# An antibody Fv against 7-cyano-7-deazaguanine reductase

Target, the NADPH-dependent 7-cyano-7-deazaguanine reductase of Chloroherpeton thalassium: MKPELLETFENQYPNRDYTIEIVNPEFTSVCPKTGLPDFGTITLQYIPNKLCVELKSLKYYYLEFRNAGIFYENVTNKILDDLVKAVKPKEMKIISEWKARGGITTTVTASYEAEK

Starting Fv: VH: QVQLQESGPGLVKPSETLSLTCTVSGGSVSDEYYFWGWIRQPPGKGLEWIGSIFPGGNTIYNPSLKSRVTISVDTSKNQFSLKMNSMTAADTAVYYCARGGAFQGDNGIFGWSIYFDYWGQGTLVTVSS VL: QSALTQPPSVSGAPGQRVAISCTGSSADAKFITYIHWYQQLPRTAPKLLIYGGSKRPSGVPDRFSGSQSGTSASLVITGLQPEDEADYFCQSNDLLNNASVFGTGTKVTVL

Predicted structure:
């Protein structure tokens, strides 16, 4: 994973709390056990402070996970940590939804809220 | 040991839908370590990947064909299938079904390193008016 | 849409060494993964010949070998035999487009 790929631009409305939602329905990582791809939907929701994430850089950041053998829980938390460091938002949430394996579906939610 | 056999019509009229089925024997279509794909080859030409279906039912498709292709699995019959809409003469080809697996390198995983280890014999599909 | 480029044909006499290149068109190697190779004898289905850049499945003679550096790979046939006359295809996966990709194919002719 390459958090250094993430780029940001200035939030021109810092005095207003508003929510940005970015949905990637084509997220892929690699199952550590089988080597086959795992397919998920990553929803990023955040209230920006000074910075917003640049979408093309976010796309390439997500693509690096296609090289990563990583469990669902760890991928979701890693994405949150990397985006929080890059964006420094007021609030951020990462929701990952994964297709069933053996009849079990998984949803992972990780949240961040800036200290006052 | 695993064997794959394509079945379906050899002749399709223009604009109609192709339906092919691949029957798997000596293994399970539900095996979590394998995936299942369709590949075609126009007469005298190279191989073109159509799409693949993975454990859990996720599919990926060749971007040039994605709008008209559906791949599905029937676990009760140990089969997987291809539907391709709006057939034209350019779709005339030998159609192969195949089983695929993943390779993991020595220093960990380099993303999708999937390959096709067993193939059916292929079935010629001709699109003619 | 990624492409894997191979020479259209190569030839050699029995006993000789031939090499087939496979080169990815991606700007960066990080979007093309390991390269695999298939042999297609006339009027037959392709057969896996090399996977993971260099691994041979059981039953493939050791005169077939593969190597890979970045987005470039080579299949080498030593001690060329008449039965090696076939089409050879490389294959990889394009992480950018979420797709499997076959090479353009190489016809090997044994003189």
């Amino acid at each position: 994973m390459k958090p250094e790929l993430l780029e940001t631009f200035e939030n021109q409305y810092p005095n207003r709390d508003y929510t940005i939602e970015i949905v990637n329905p084509e997220f892929t990582s690699v199952c550590p056990k089988t080597g086959l791809p795992d397919f998920g939907t990553i929803t990023l929701q955040y209230i920006p402070n000074k910075l917003c994430v640049e979408l093309k850089s976010l796309k390439y950041y997500y693509l690096e996970f296609r090289n990563a053998g990583i469990f669902y829980e760890n991928v979701t938390n890693k994405i949150l940590d990397d985006l929080v460091k890059a964006v420094k938002p007021k609030e951020m949430k990462i929701i990952s939804e994964w297709k069933a394996r053996g009849g079990i579906t998984t949803t992972v939610t990780a949240s961040y809220e800036a200290e006052k | 040991q695993v064997q794959l056999q394509e079945s379906g019509p050899g002749l399709v009229k223009p604009s109609e839908t192709l339906s092919l089925t691949c029957t798997v024997s000596g293994g399970s279509v539900s095996d979590e370590y394998y995936f299942w794909g369709w590949i075609r080859q126009p007469p005298g030409k190279g191989l073109e990947w159509i799409g693949s279906i993975f454990p859990g039912g996720n599919t990926i498709y060749n971007p040039s064909l994605k709008s008209r292709v559906t791949i599905s699995v029937d676990t009760s019959k140990n089969q997987f299938s291809l539907k391709m809409n709006s057939m034209t003469a350019a779709d005339t080809a030998v159609y192969y079904c195949a089983r695929g697996g993943a390779f993991q390198g020595d220093n960990g995983i380099f993303g999708w390193s999937i390959y096709f280890d067993y193939w059916g014999q292929g079935t010629l599909v001709t699109v003619s008016s | 849409q990624s492409a894997l480029t191979q020479p259209p044909s190569v030839s050699g006499a029995p006993g000789q060494r031939v090499a087939i290149s496979c080169t990815g068109s991606s700007a960066d190697a990080k979007f093309i993964t390991y390269i695999h190779w298939y042999q297609q004898l006339p009027r037959t289905a392709p057969k896996l010949l090399i996977y993971g850049g260099s691994k041979r499945p059981s039953g493939v003679p050791d005169r077939f070998s593969g190597s890979q550096s970045g987005t470039s790979a080579s299949l080498v046939i030593t001690g060329l035999q008449p039965e090696d006359e076939a089409d050879y295809f490389c294959q990889s996966n394009d992480l950018l487009n979420n797709a499997s990709v076959f090479g353009t194919g190489t016809k090997v002719t044994v003189l």

Binder residues carry H: (heavy chain) or L: (light chain) and are numbered sequentially along each chain. Residues without a prefix belong to the target.

The site included a stretch from Thr28 to Phe39, with Val30, Gly35, Leu36 and Pro37 in strands and Pro32, Lys33 and Thr34 in a loop. A helix contributed Tyr60, Arg66 and Asn67, and other loops supplied Gly69, Lys99 and Arg101.

All structures and changes in binding came from prediction, not measurement. Each round was compared with the template, the best design up to that point.

## Round 1: H:N58D and H:G111T

H:Asn58 in CDR-H2 lay against Phe39 and Lys99, while H:Gly111 in CDR-H3 only grazed Val30, Arg66 and Asn67. With aspartate and threonine in their places, predicted affinity increased, and this design became the template.

H:Asp58 kept the packing and added a salt bridge to Lys99, and H:Thr111 settled against Asn67. A complementary charge and a side chain where glycine had none could both have helped, but the round did not separate them.

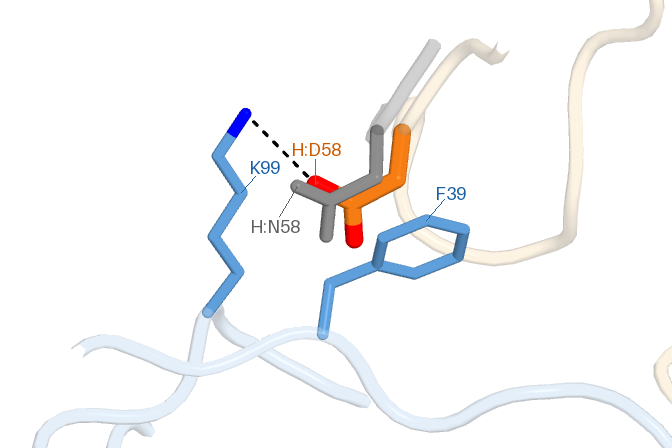
H:N58D beside Phe39 and Lys99, with the old side chain in gray, the new one in orange and target residues in blue. Throughout, dashed lines are the polar contacts of just the one model drawn; only those that persist from model to model count as bonds in the text.

## Round 2: H:P55D and H:F103Y

H:Pro55 in CDR-H2 rested on Leu36, and H:Phe103 in CDR-H3 had no stable target contact. After both swaps, predicted binding was essentially unchanged, so the template stayed.

H:Asp55 left Leu36 and only brushed Arg101, without a salt bridge, while H:Tyr103 remained unengaged. Nearby, H:Gln104 gained contact with Gly35 as H:Phe110 lost it. These small shifts may have balanced out.

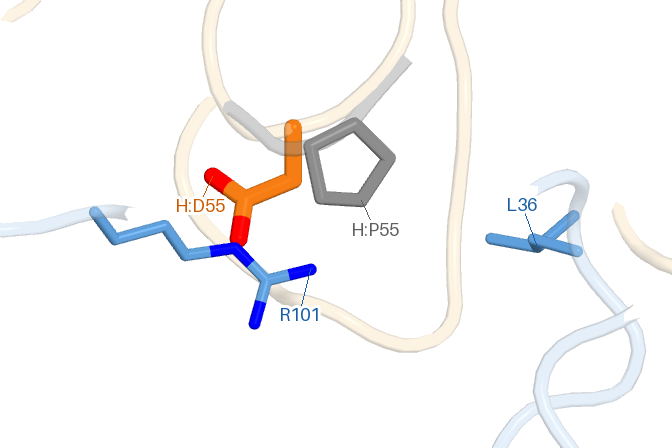
H:P55D with Leu36 and Arg101.

## Round 3: H:D31N

H:Asp31 in CDR-H1 made no lasting contact with the target. The asparagine variant ranked about the same and was not kept. It made no contact either, so the lost charge probably had no partner to miss.

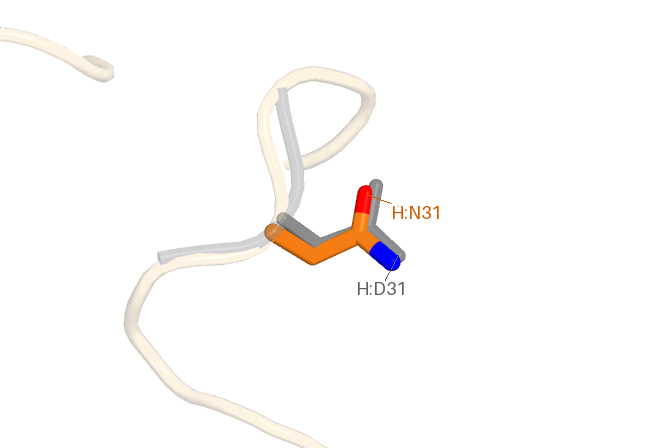
H:D31N, with no target residue near enough to draw.

## Round 4: H:Y33K and H:D58R

H:Tyr33 in CDR-H1 leaned on Thr34, and H:Asp58 touched Phe39 while pairing with Lys99. Making both positions basic was predicted to weaken binding greatly, and the swaps were dropped.

H:Lys33 lost Thr34 and scarcely reached Leu36. H:Arg58 still met Phe39 and Lys99, but now set a positive charge beside the lysine. Trading attraction for repulsion was a likely cost, though the missing tyrosine may also have mattered.

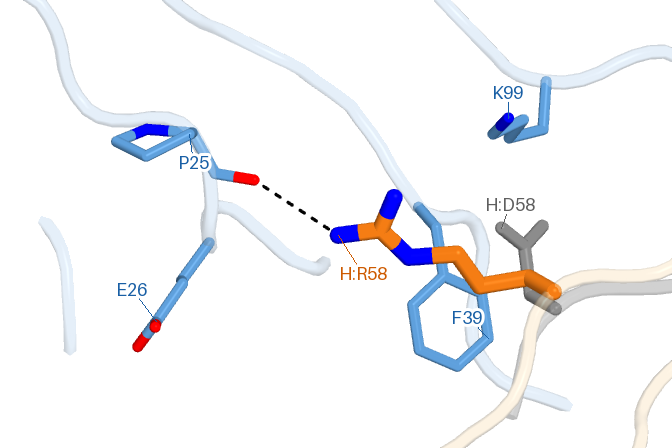
H:D58R with Pro25, Glu26, Phe39 and Lys99.

## Round 5: H:D58T and L:F31L

Here the partner of Lys99, H:Asp58, changed together with L:Phe31, which sat against Tyr60 from CDR-L1. Predicted affinity decreased, and the template was retained.

H:Thr58 kept only Phe39, L:Leu31 found no steady partner, and H:Phe54 slipped off Leu36. The loss of the ion pair, of the aromatic contact, or of both could explain the decline.

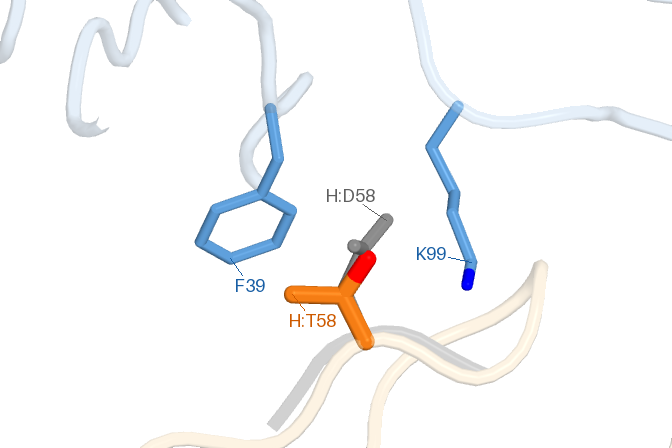
H:D58T with Phe39 and Lys99.

## Round 6: H:D58I

This swap altered only H:Asp58, with its Phe39 contact and salt bridge to Lys99. The design ranked far worse and was set aside.

H:Ile58 still packed against both residues but could not pair with the lysine's charge. As a lone swap, it gave the clearest evidence that packing was not enough here and that the carboxylate probably mattered.

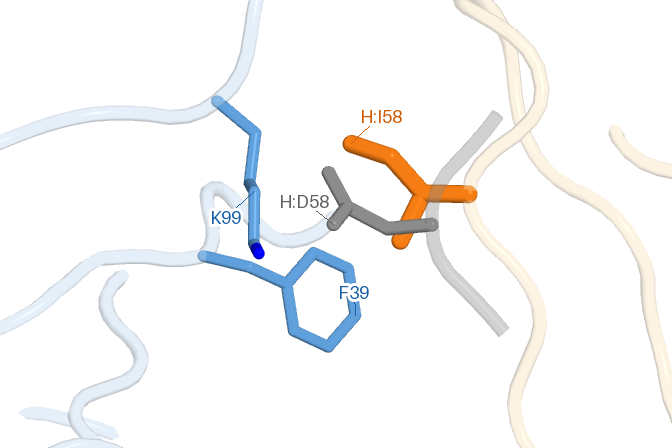
H:D58I with Phe39 and Lys99.

## Round 7: H:F35I and H:F110E

H:Phe35 in CDR-H1 touched Leu36, and H:Phe110 in CDR-H3 covered Val30, Thr34 and Gly35. Predicted binding was sharply reduced with isoleucine and glutamate, so neither was carried forward.

H:Ile35 held on to Leu36, although H:Phe54 lost it. H:Glu110 gave up the ring's contacts and merely skimmed Asn67. That uncharged patch plausibly suited a ring better than a carboxylate, but H:F35I may have shared the blame.

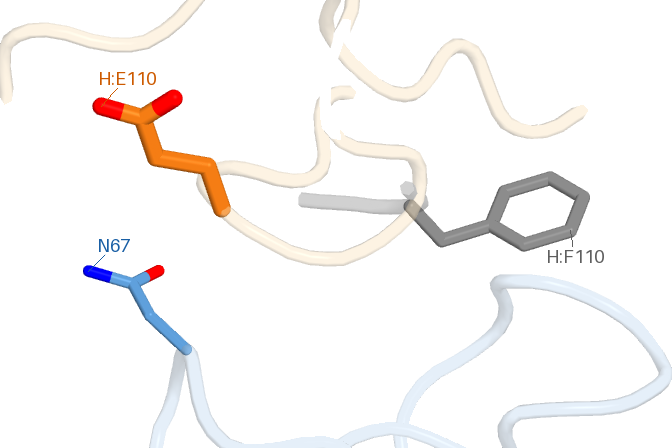
H:F110E with Asn67, the old binder laid onto the new pose.

## Round 8: H:F54Y and H:P55I

In CDR-H2, H:Phe54 lay across Leu36, Pro37 and Phe39, and its neighbor H:Pro55 touched Leu36. Together the swaps were expected to hurt badly, and the template stood.

The variant could not be placed reliably on the target, so there were no contacts to explain the result. A hydroxyl on a nonpolar surface or a reshaped loop was conceivable, although round 2 had shown that the proline itself could be replaced.

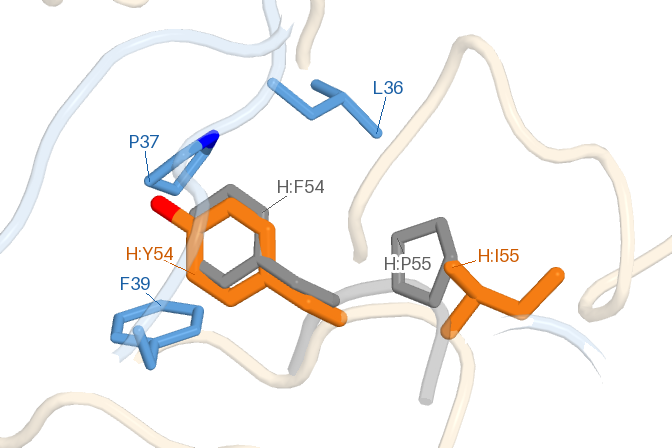
H:F54Y and H:P55I with Leu36, Pro37 and Phe39.

## Round 9: H:Y34F

H:Tyr34 in CDR-H1 made only glancing contact with Leu36. Removing its hydroxyl left predicted affinity about level, and the tyrosine stayed. H:Phe34 touched Leu36 just as lightly, suggesting that the hydroxyl contributed little.

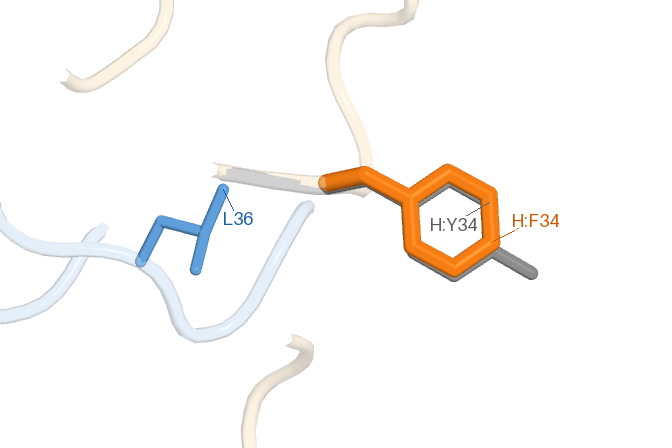
H:Y34F with Leu36.

## Round 10: H:T59S

H:Thr59 in CDR-H2 just reached Phe39. Serine was expected neither to help nor to hurt, and it was not adopted. H:Ser59 had no stable contact, so the threonine's faint touch was apparently dispensable.

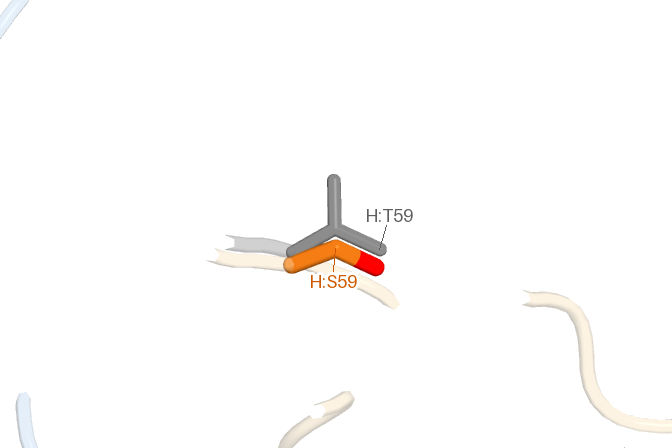
H:T59S, with no target residue close enough to show.

## Round 11: H:Y33H and H:D58W

H:Tyr33, on Thr34, became histidine, and H:Asp58, on Phe39 and paired with Lys99, became tryptophan. Predicted affinity decreased steeply, and both swaps were discarded.

H:His33 preserved the Thr34 contact, and H:Trp58 packed against Phe39 and Lys99 without a salt bridge. As in round 6, bulk seemed a poor substitute for charge, though the histidine's share was unknown.

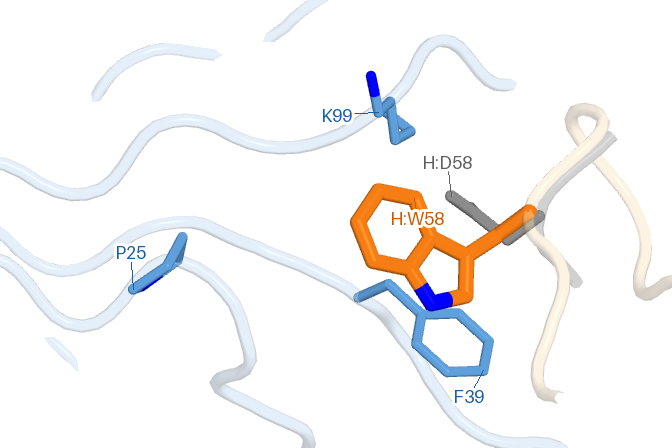
H:D58W with Pro25, Phe39 and Lys99.

## Round 12: H:W112Y

H:Trp112 in CDR-H3 rested on Val30 and Pro37 and made a backbone hydrogen bond to Asn67. Tyrosine was predicted to strengthen binding, and the variant became the new template.

H:Tyr112 kept all these interactions, so its own contacts did not explain the gain. However, H:Phe110 acquired a backbone-to-backbone hydrogen bond with Gly69. The smaller ring may have let the loop seat more snugly.

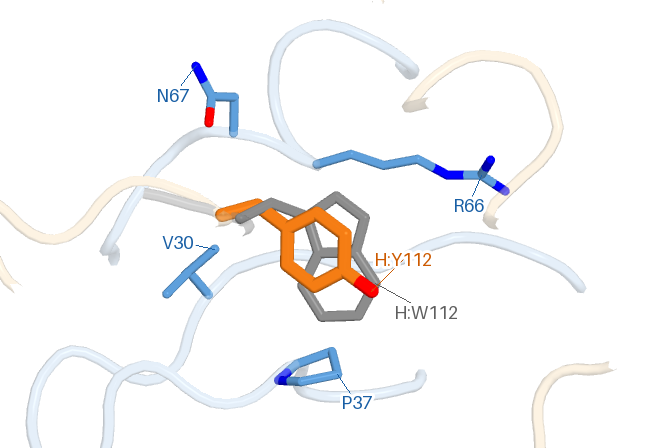
H:W112Y with Val30, Pro37, Arg66 and Asn67.

## Round 13: H:F54W and H:F110N

H:Phe54 now touched Pro37 and Phe39, while H:Phe110 covered Pro32, Thr34 and Gly35 and bonded to Gly69. The double swap ranked worse and was not kept.

H:Trp54 retained its partners and added Leu36. H:Asn110 lost the packing and the hydrogen bond, only brushing Asn67, Ala68 and Gly69. As in round 7, a polar residue at H:110 had left the patch, making it the likelier cause, though neither round isolated it.

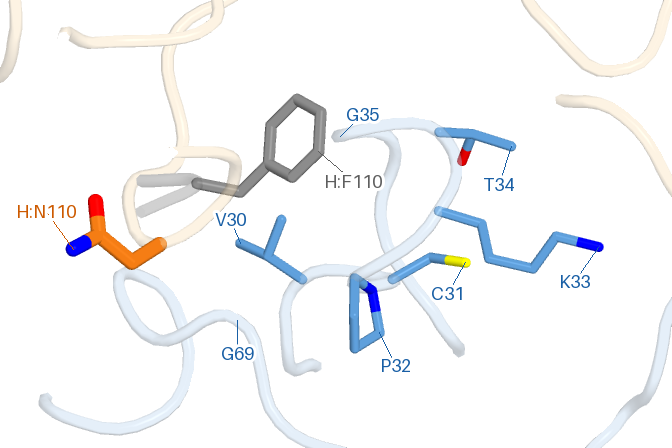
H:F110N with Val30, Cys31, Pro32, Lys33, Thr34, Gly35 and Gly69.

## Round 14: H:D58N and L:T33G

H:Asp58, still against Phe39 and paired with Lys99, reverted to asparagine. L:Thr33 in CDR-L1, which lightly touched Asn67, became glycine. Predicted binding was reduced, leaving the template in place.

H:Asn58 met Phe39 and Lys99 without the salt bridge, and L:Gly33 had no steady contact. Asparagine resembles aspartate in shape, so the result again pointed to charge, although the glycine may have contributed.

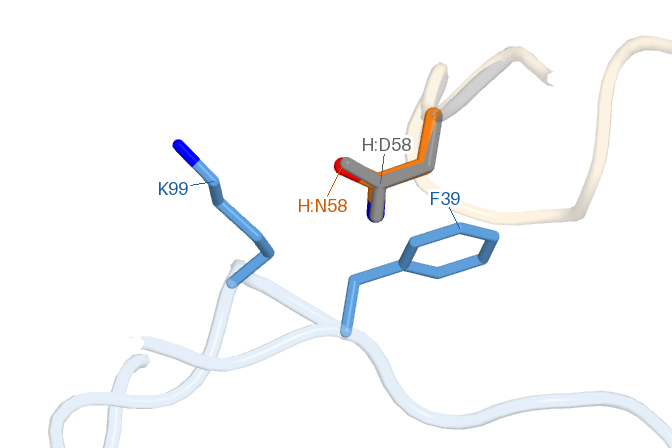
H:D58N with Phe39 and Lys99.

## Round 15: H:D31N

This swap returned on the newer template, where H:Asp31 still had no stable target contact. Predicted binding was again about the same, and the aspartate remained. H:Asn31 was equally unengaged, consistent with a position outside the interface.

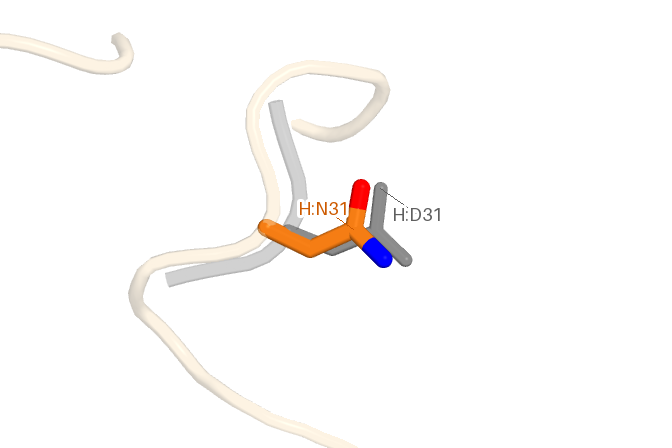
H:D31N, with no target residue within drawing range.

## The final design

The best design came from round 12 and carried H:N58D, H:G111T and H:W112Y. It ranked far better than the start, and its interface was predicted with confidence.

Final Fv: VH: QVQLQESGPGLVKPSETLSLTCTVSGGSVSDEYYFWGWIRQPPGKGLEWIGSIFPGGDTIYNPSLKSRVTISVDTSKNQFSLKMNSMTAADTAVYYCARGGAFQGDNGIFTYSIYFDYWGQGTLVTVSS VL: QSALTQPPSVSGAPGQRVAISCTGSSADAKFITYIHWYQQLPRTAPKLLIYGGSKRPSGVPDRFSGSQSGTSASLVITGLQPEDEADYFCQSNDLLNNASVFGTGTKVTVL

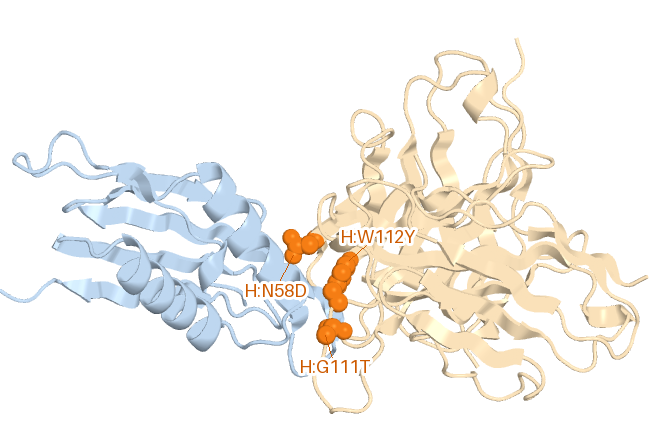
The final complex, with the target in pale blue, the binder in pale orange and side chains that differ from the start as orange spheres.

## What this target wants from a binder

Most clearly, the predictions favored aspartate at H:58, opposite Lys99. Every design that replaced it ranked worse, whether the substitute was polar, nonpolar or basic.

In CDR-H3, they favored tyrosine over tryptophan at H:112, against Val30 and Pro37. Phenylalanine appeared to suit H:110, over Pro32, Thr34 and Gly35. Threonine at H:111 met Asn67, but was never tested alone.

Around this core, H:Phe35 and H:Pro55 covered Leu36, H:Phe54 met Pro37, and both it and H:Ile60 lay on Phe39. H:Glu32 paired with Lys33, H:Tyr33 touched Lys33 and Thr34, L:Phe31 met Tyr60, and L:Leu95 and L:Asn98 engaged Arg66. These contacts were modelled, but their individual worth was not established. Conservative swaps at H:31, H:34 and H:59 made little predicted difference.

The predictions argued against losing the negative charge beside Lys99 and, less directly, against polar side chains at H:110 and the combination of H:F54Y with H:P55I.